Interviewer: We start with a nanobody against the cyanophage baseplate Pam3 plug gp18 domain-containing protein.

The target sequence is: MNLQEIPLTPNNQHFSITLAGQLLNMRIIWRDAAGWVMDLMNSADEVLISGAPLVPGVDLLAQYKHLGIKGALVVAVENTAEQYPSKTNLGLASHLYFIPESP

The starting nanobody is: QVQLVESGGGSVQAGGSLRLSCAASGYTSTNVFMAWFRQAPGKGDERVAVILTGSDVANYADSVKGRFTISQDNAKNTVYLQMNSLKPEDTALYYCASQRPKYGGSPFDNWGQGTQVTVSS

In silico complex, binder last:
Amino acid sequence: MNLQEIPLTPNNQHFSITLAGQLLNMRIIWRDAAGWVMDLMNSADEVLISGAPLVPGVDLLAQYKHLGIKGALVVAVENTAEQYPSKTNLGLASHLYFIPESP
Amino acid sequence: QVQLVESGGGSVQAGGSLRLSCAASGYTSTNVFMAWFRQAPGKGDERVAVILTGSDVANYADSVKGRFTISQDNAKNTVYLQMNSLKPEDTALYYCASQRPKYGGSPFDNWGQGTQVTVSS
Repeated sequence: MNLQEIPLTPNNQHFSITLAGQLLNMRIIWRDAAGWVMDLMNSADEVLISGAPLVPGVDLLAQYKHLGIKGALVVAVENTAEQYPSKTNLGLASHLYFIPESP
Repeated sequence: QVQLVESGGGSVQAGGSLRLSCAASGYTSTNVFMAWFRQAPGKGDERVAVILTGSDVANYADSVKGRFTISQDNAKNTVYLQMNSLKPEDTALYYCASQRPKYGGSPFDNWGQGTQVTVSS
């Protein structure tokens, strides 16, 4: 009940999202050497996070707790042969979740 | 079918410690969200801690940060909740829940029956 999936597609995409009550803009882009990468901007289009790879099993916000986004952002891949979000599986077999802090 | 069985509950004086276990059967070894919830008498459910198994990602309720630690033993399909510095307000039925990552972000879909923790003054 407390997990928020951020719905993605296997395409480059740019959209607004609310995480822990903060309105943000997120951009997801495929880069050949790095795979899927995330940029995160505030509502004023200031870049907060640039070029974070969608790596499973880590909190993508771990180095950015000073931004005050109350939660963890984690990539989880369904149990398949692929271990990373692939060019074709993003949003299908790979998922981005926000785990809000409990009040 | 996934089955979750909690153990390790009991009575303890304030300031004491307990370690809860949630043993899973089925496909809950790695890449599974596992959470501990508690329900105190006359209160709603509270998510106490959550972990993505096989990772270092864990999250805690503010009421337990610094006192409780969630951990995992993937060889045993078991998740633990180490509860230190227990307070009477931690008295509750503690139960675990699981969810495999899937499209749609479904809520936790497997639940244990719970283990009682009672903390006396």

How does it sit?

Designer: Structures and effects on binding are all computed, not measured, and numbering is sequential along each chain. The binder's Phe33 rests on the target's Leu3, Val74, Ala76, Tyr97 and Ile99. CDR2 lies near the target's Gly57, CDR3 reaches its Glu5, and the framework holds its C-terminal tail.

Interviewer: The first trial is Asn31→Leu with Ser55→Asp. Asn31 hydrogen-bonds to the target's Val77 backbone, and Ser55 touches its Gly57.

Designer: The pair is predicted to impair binding, and no reliable pose emerges. Losing a hydrogen bond or placing a charge against the target could be responsible.

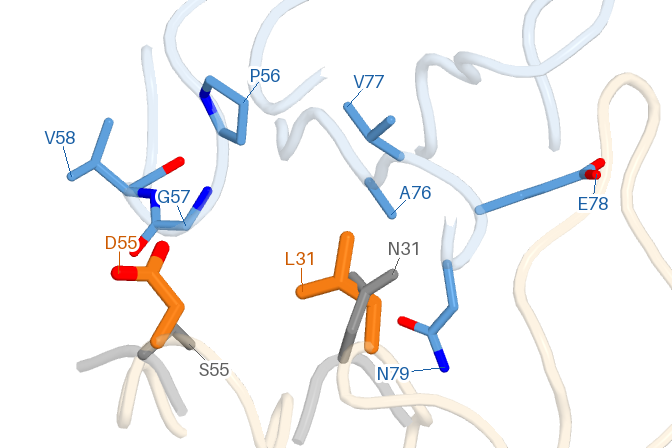
Asn31→Leu and Ser55→Asp on the earlier pose near the target's Gly57 and Val77, with old side chains gray, new ones orange and target residues blue. Only one of the repeated predictions is pictured each time, with dashes for its possible hydrogen bonds; the description keeps to bonds found in a majority of the models.

Interviewer: What about Val57→Ile, Gly105→Thr and Phe108→Tyr? Val57 contacts the target's Gly57, Val58 and Val74, Gly105's backbone bonds to its Glu5, and Phe108 meets its Leu3.

Designer: Predicted affinity decreases. The placement is uncertain, but each swap adds bulk, so crowding is plausible.

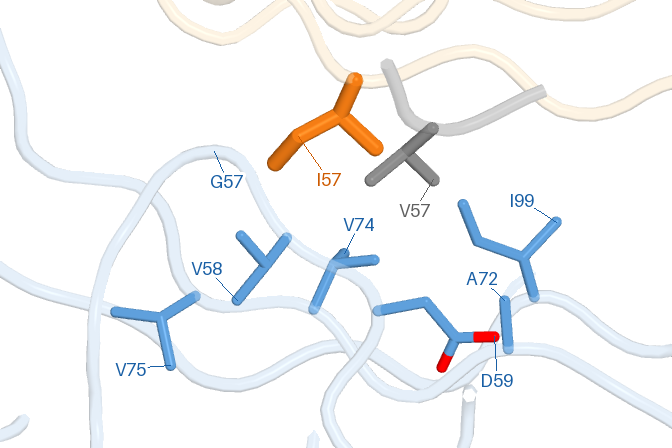
Val57→Ile beside the target's Gly57, Val58 and Val74.

Interviewer: Take Asn59→Arg and Lys102→Arg. Asn59 touches the target's Glu101 and bonds to its Ile99 backbone, while Lys102's backbone bonds to its Tyr97.

Designer: Predicted affinity is essentially unchanged, so the starting design remains the baseline. Arg59 forms salt bridges with the target's Asp59 and Glu101, but both old hydrogen bonds go, perhaps cancelling the gain.

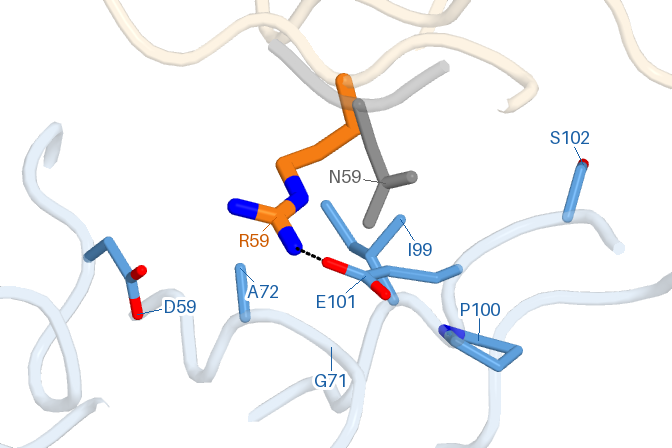
Asn59→Arg near the target's Asp59 and Glu101.

Interviewer: And Asn31→Leu, Gln99→Phe and Lys102→Arg? Asn31 and Lys102 have those hydrogen bonds, and Gln99 grazes the target's Leu3.

Designer: This variant is predicted to bind far more tightly and becomes the baseline. Phe99 packs against the target's Tyr97, while Leu31 only brushes the surface. CDR3 gives up its bonds to the target's Glu5, and Arg102 and Tyr103 engage its Glu78. Aromatic packing and the resettled loop may both help, though no swap is isolated.

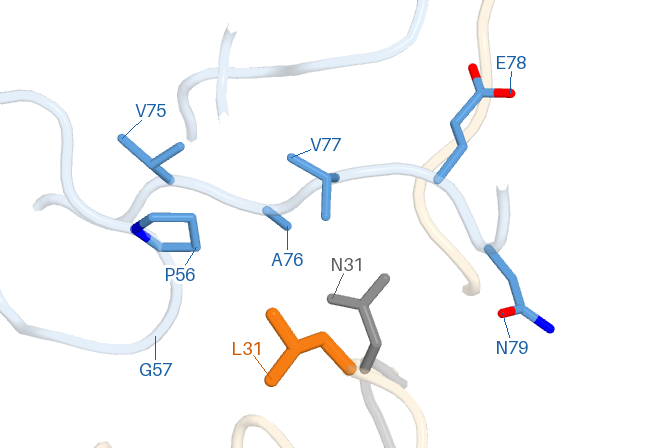
Asn31→Leu near the target's Pro56, Ala76 and Val77.

Interviewer: Now Thr30→Ser with Asn59→Arg. Thr30 touches the target's Asn79, and Asn59 still bonds to its Ile99 backbone.

Designer: Together they are predicted to improve binding, and both carry forward. Ser30 has no lasting contact. Arg59 pairs with the target's Asp59 and lies along its Ala72 and Ile99. A long, positive side chain seems suited to this acidic patch, although Ser30 may contribute.

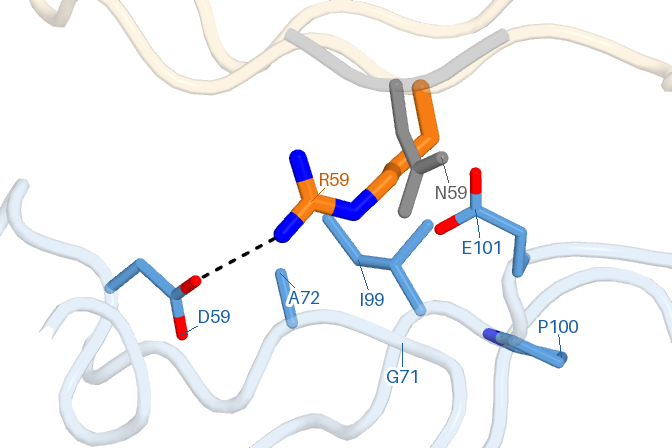
Asn59→Arg beside the target's Asp59, Ala72 and Ile99.

Interviewer: How do Ala58→Thr and Ser106→Pro fare? Neither old residue consistently touches the target.

Designer: They are computed to be unfavorable. The new residues make no stable contact either, but Tyr103 leaves the target's Leu92. Proline restricts the backbone and may bend CDR3 out of position.

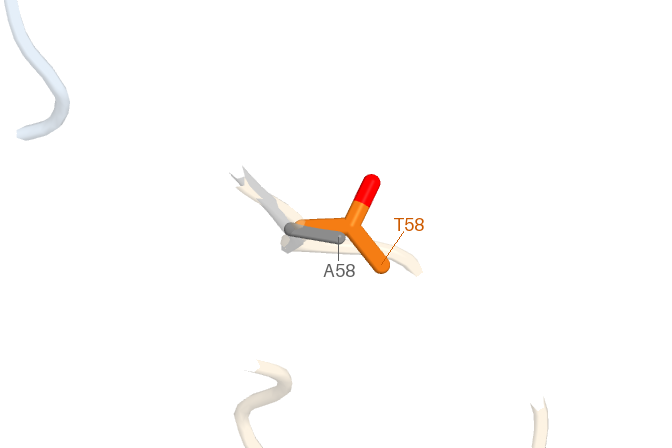
Ala58→Thr, with no target residue close enough to draw.

Interviewer: Consider Val57→Arg, Tyr103→Phe and Phe108→Ile. Val57 contacts the target's Val58, Asp59 and Val74, Tyr103 its Glu78 and Leu92, and Phe108 its Asn2 and Leu3.

Designer: Predicted affinity decreases sharply, with no dependable pose. Arginine may be too large for valine's spot, but three interface positions change at once.

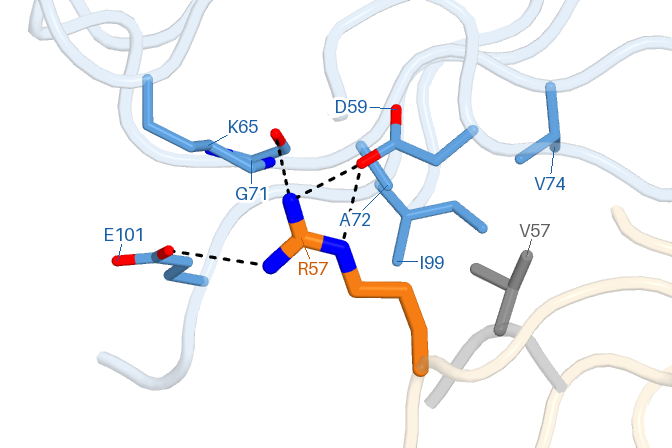
Val57→Arg near the target's Asp59, Val74 and Ile99.

Interviewer: What of Ala58→Thr, Gly105→Ser and Ser106→Pro? Only Gly105 touches the target, lightly, at its Glu5.

Designer: The set is predicted to destabilize the complex greatly. None of the new residues holds a contact. CDR3 may lose flexibility it needs, though the contacts don't explain so large a drop.

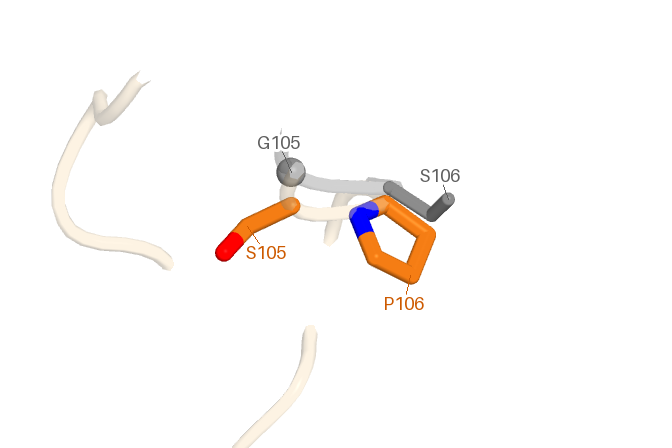
Gly105→Ser and Ser106→Pro, with no target residue close enough to draw.

Interviewer: Next come Ser55→Val, Phe99→Ile and Tyr103→Phe. Ser55 meets the target's Gly57, Phe99 its Tyr97, and Tyr103 its Glu78 and Leu92.

Designer: This design is predicted to bind much more weakly. The pose shifts: Val55 just skims the target's Gly57, Ile99 loses contact, and Phe103 moves to the target's Glu5 and Pro7. A short, branched side chain at 99 may lack the ring's reach.

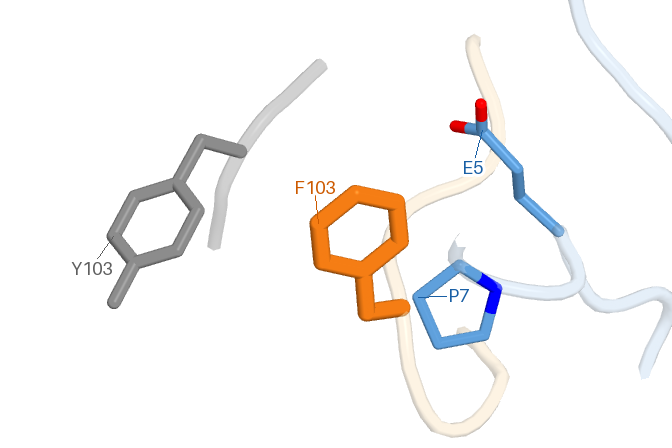
Tyr103→Phe near the target's Glu5 and Pro7, with the old binder laid onto the new pose.

Interviewer: Suppose we take Phe33→Leu, Pro101→Gly and Phe108→Asn. Phe33 covers the target's Leu3, Val74, Tyr97 and Ile99, Pro101 its Ala76 and Tyr97, and Phe108 its Asn2 and Leu3.

Designer: That is computed to be highly unfavorable. Leu33 keeps only the target's Leu3 and Tyr97, Gly101 trades packing for a backbone bond to that tyrosine, and Asn108 disengages. Smaller side chains probably leave the hydrophobic surface poorly covered.

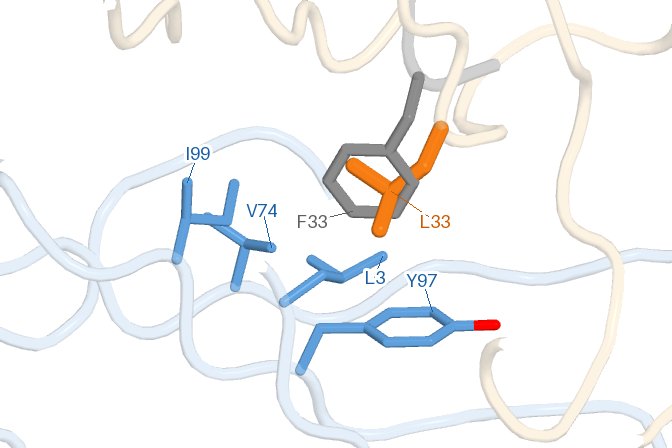
Phe33→Leu beside the target's Leu3, Val74, Tyr97 and Ile99.

Interviewer: And Ser29→Lys, Pro101→Met and Pro107→Leu? Ser29 touches the target's Asn79, Pro101 its Ala76 and Tyr97, and Pro107 its Leu3.

Designer: They are predicted to impair binding severely. Lys29 and Leu107 lose contact, and Met101 leaves the target's Tyr97 to stretch toward its Glu78 and His95. The original prolines may hold CDR3 in shape as well as pack.

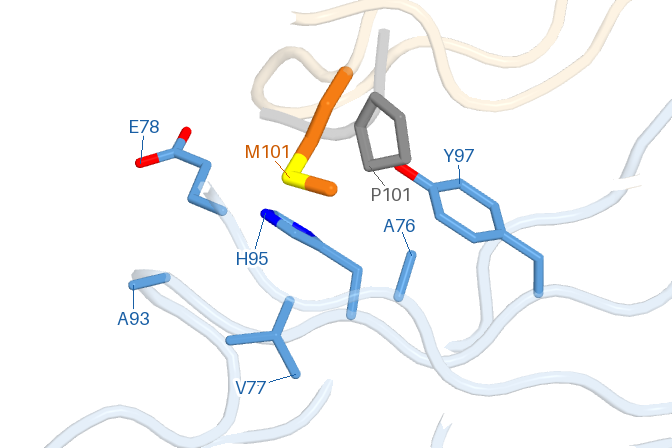
Pro101→Met near the target's Ala76, Glu78 and His95.

Interviewer: What about just Gly105→Ser and Ser106→Pro, where only the glycine brushes the target's Glu5?

Designer: Predicted affinity decreases. Neither new residue engages, and Tyr103 again loses the target's Leu92. Every variant with Pro106 has fared worse, which casts suspicion on it without isolating it.

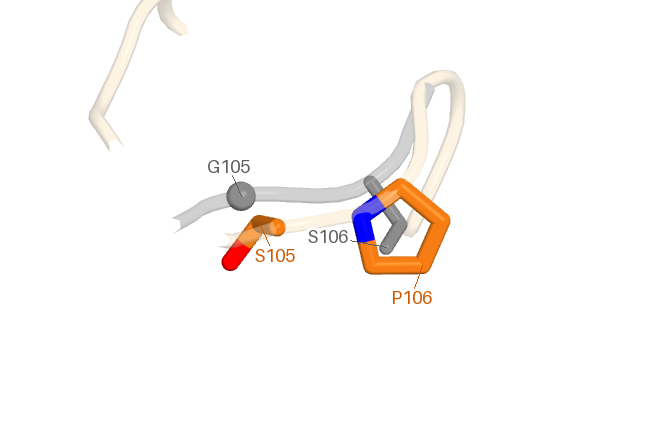
Gly105→Ser and Ser106→Pro, with no target residue within drawing range.

Interviewer: And Ala58→Thr alone, at a position with no stable target contact?

Designer: It is predicted to stabilize the complex and joins the baseline. Thr58 makes no steady contact either, so the interface doesn't explain the gain. The benefit seems to depend on context, since adding it to Ser105 and Pro106 gives a poorer prediction than that pair alone.

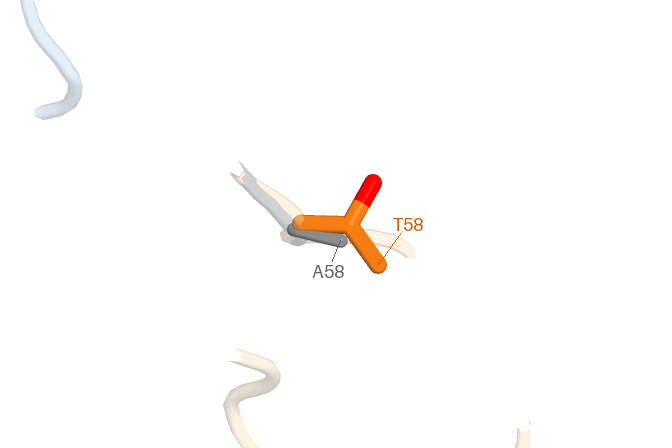
Ala58→Thr, with no target residue within drawing range.

Interviewer: Take Arg59→Lys, Tyr103→Val and Phe108→Trp. Arg59 bridges the target's Asp59 and Glu101, Tyr103 contacts its Glu78 and Leu92, and Phe108 its Asn2 and Leu3.

Designer: The variant is predicted to bind more weakly. Lys59 loses the salt bridges and sits near the target's positive Lys65, so charge alone may not suffice. Val103 keeps the old contacts, while Trp108 retains only the target's Leu3.

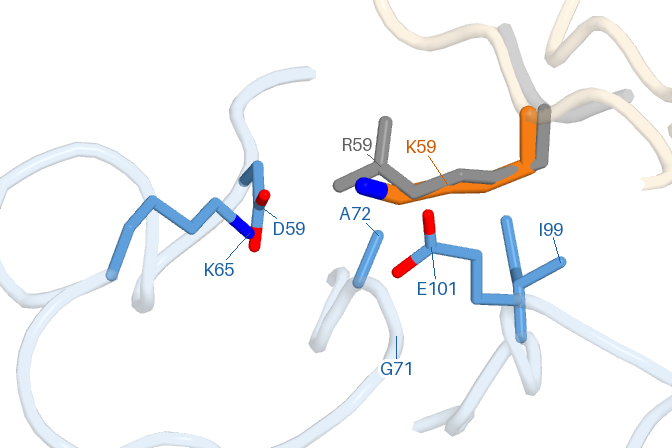
Arg59→Lys among the target's Asp59, Lys65 and Glu101.

Interviewer: How about Ser30→Ala with Arg59→Gly? Ser30 grazes the target's Thr80, and Arg59 has its salt bridges.

Designer: The pair is computed to be unfavorable. Ala30 keeps the light touch, but Gly59 has no side chain for bridging or packing, which is the likelier cause.

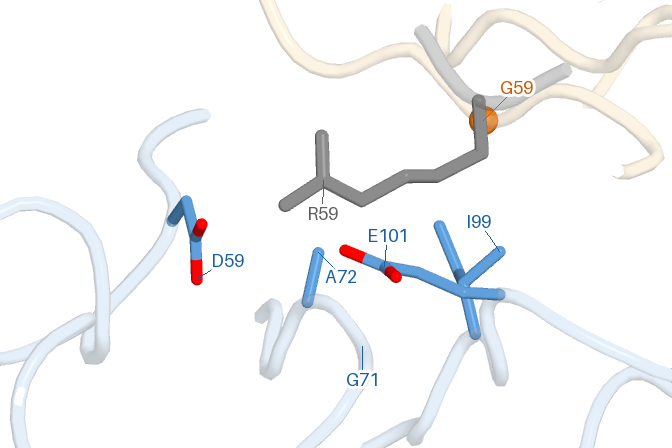
Arg59→Gly near the target's Asp59, Ile99 and Glu101.

Interviewer: What does Val57→Leu do by itself? The valine sits against the target's Val58, Asp59 and Val74.

Designer: Predicted affinity decreases steeply. Leu57 loses the target's Val58, and the binder's Leu52 comes off the target's Val74. The site seems to fit valine closely, consistent with the variants carrying isoleucine or arginine here.

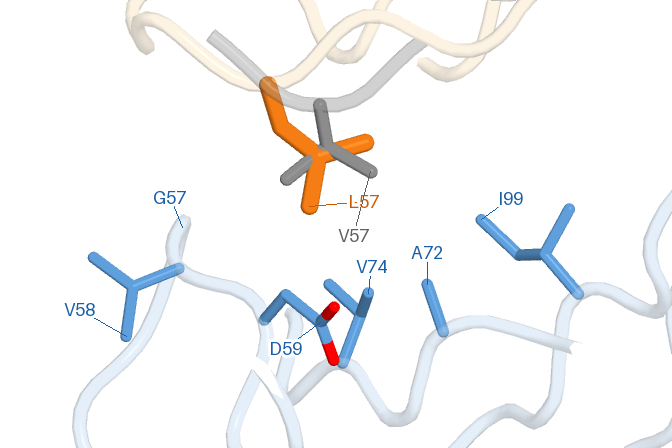
Val57→Leu beside the target's Val58, Asp59 and Val74.

Interviewer: And Ser30→Gly with Phe99→His? Ser30 skims the target's Thr80, and Phe99 now packs against its Leu3 and Tyr97.

Designer: They are predicted to destabilize the complex markedly. Gly30 loses contact. His99 keeps both partners and even hydrogen-bonds to the target's Tyr97. A polar ring may suit this greasy patch poorly, or glycine may loosen CDR1.

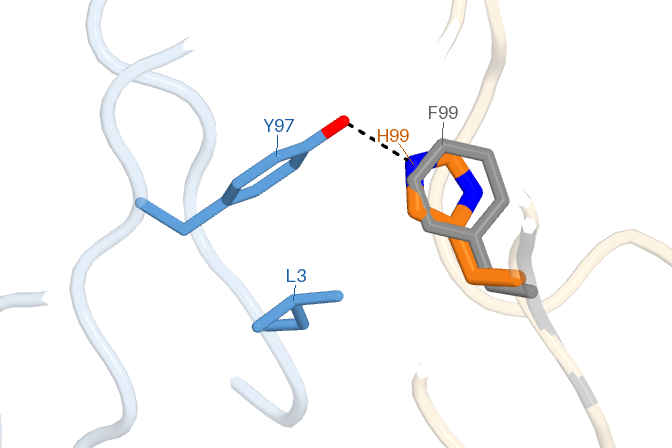
Phe99→His beside the target's Leu3 and Tyr97.

Interviewer: Consider Phe33→Tyr, Tyr103→Asn and Phe108→Tyr. Phe33 covers the target's hydrophobic patch, Tyr103 meets its Glu78 and Leu92, and Phe108 its Asn2 and Leu3.

Designer: The set is predicted to impair binding greatly, and no trustworthy pose results. Burying hydroxyls against nonpolar residues could be costly, though Asn103 may share the blame.

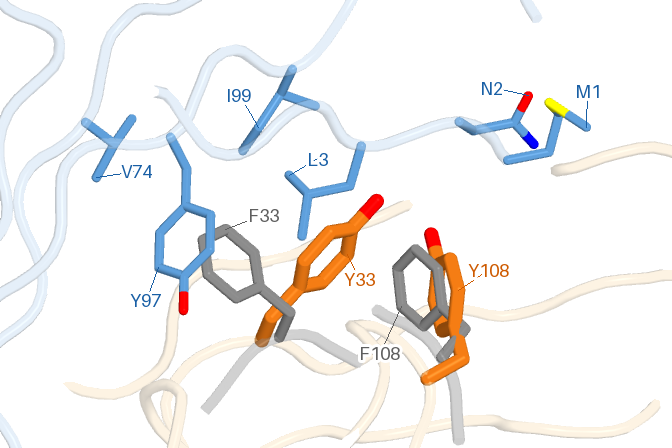
Phe33→Tyr and Phe108→Tyr near the target's Leu3, Val74, Tyr97 and Ile99.

Interviewer: Which design comes out best overall?

Designer: The one carrying Thr30→Ser, Asn31→Leu, Ala58→Thr, Asn59→Arg, Gln99→Phe and Lys102→Arg. It is predicted to bind far more tightly than the start, with a confidently modelled interface.

Its sequence is: QVQLVESGGGSVQAGGSLRLSCAASGYTSSLVFMAWFRQAPGKGDERVAVILTGSDVTRYADSVKGRFTISQDNAKNTVYLQMNSLKPEDTALYYCASFRPRYGGSPFDNWGQGTQVTVSS

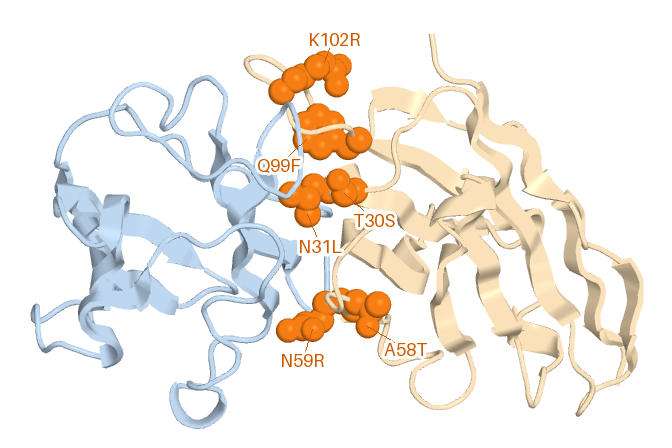
The final complex, with the target pale blue, the binder pale orange and the changed side chains as orange spheres.

Interviewer: So what does this target want from a binder?

Designer: The predictions favor nonpolar cover for the target's Leu3, Val74, Ala76, Tyr97 and Ile99, supplied by the binder's Phe33, Phe99, Pro101, Pro107 and Phe108, with a compact valine at 57. They favor arginine at 59, facing the target's Asp59 and Glu101. In the binder, Arg102 and Tyr103 meet the target's Glu78, while framework Arg47 and Lys65 hold its tail.

They disfavor a larger residue at binder position 57, smaller or more polar replacements for the phenylalanines, removing the CDR3 prolines, and adding one at 106. Most of that rests on combined swaps, so the warning against leucine at 57 is the firmest.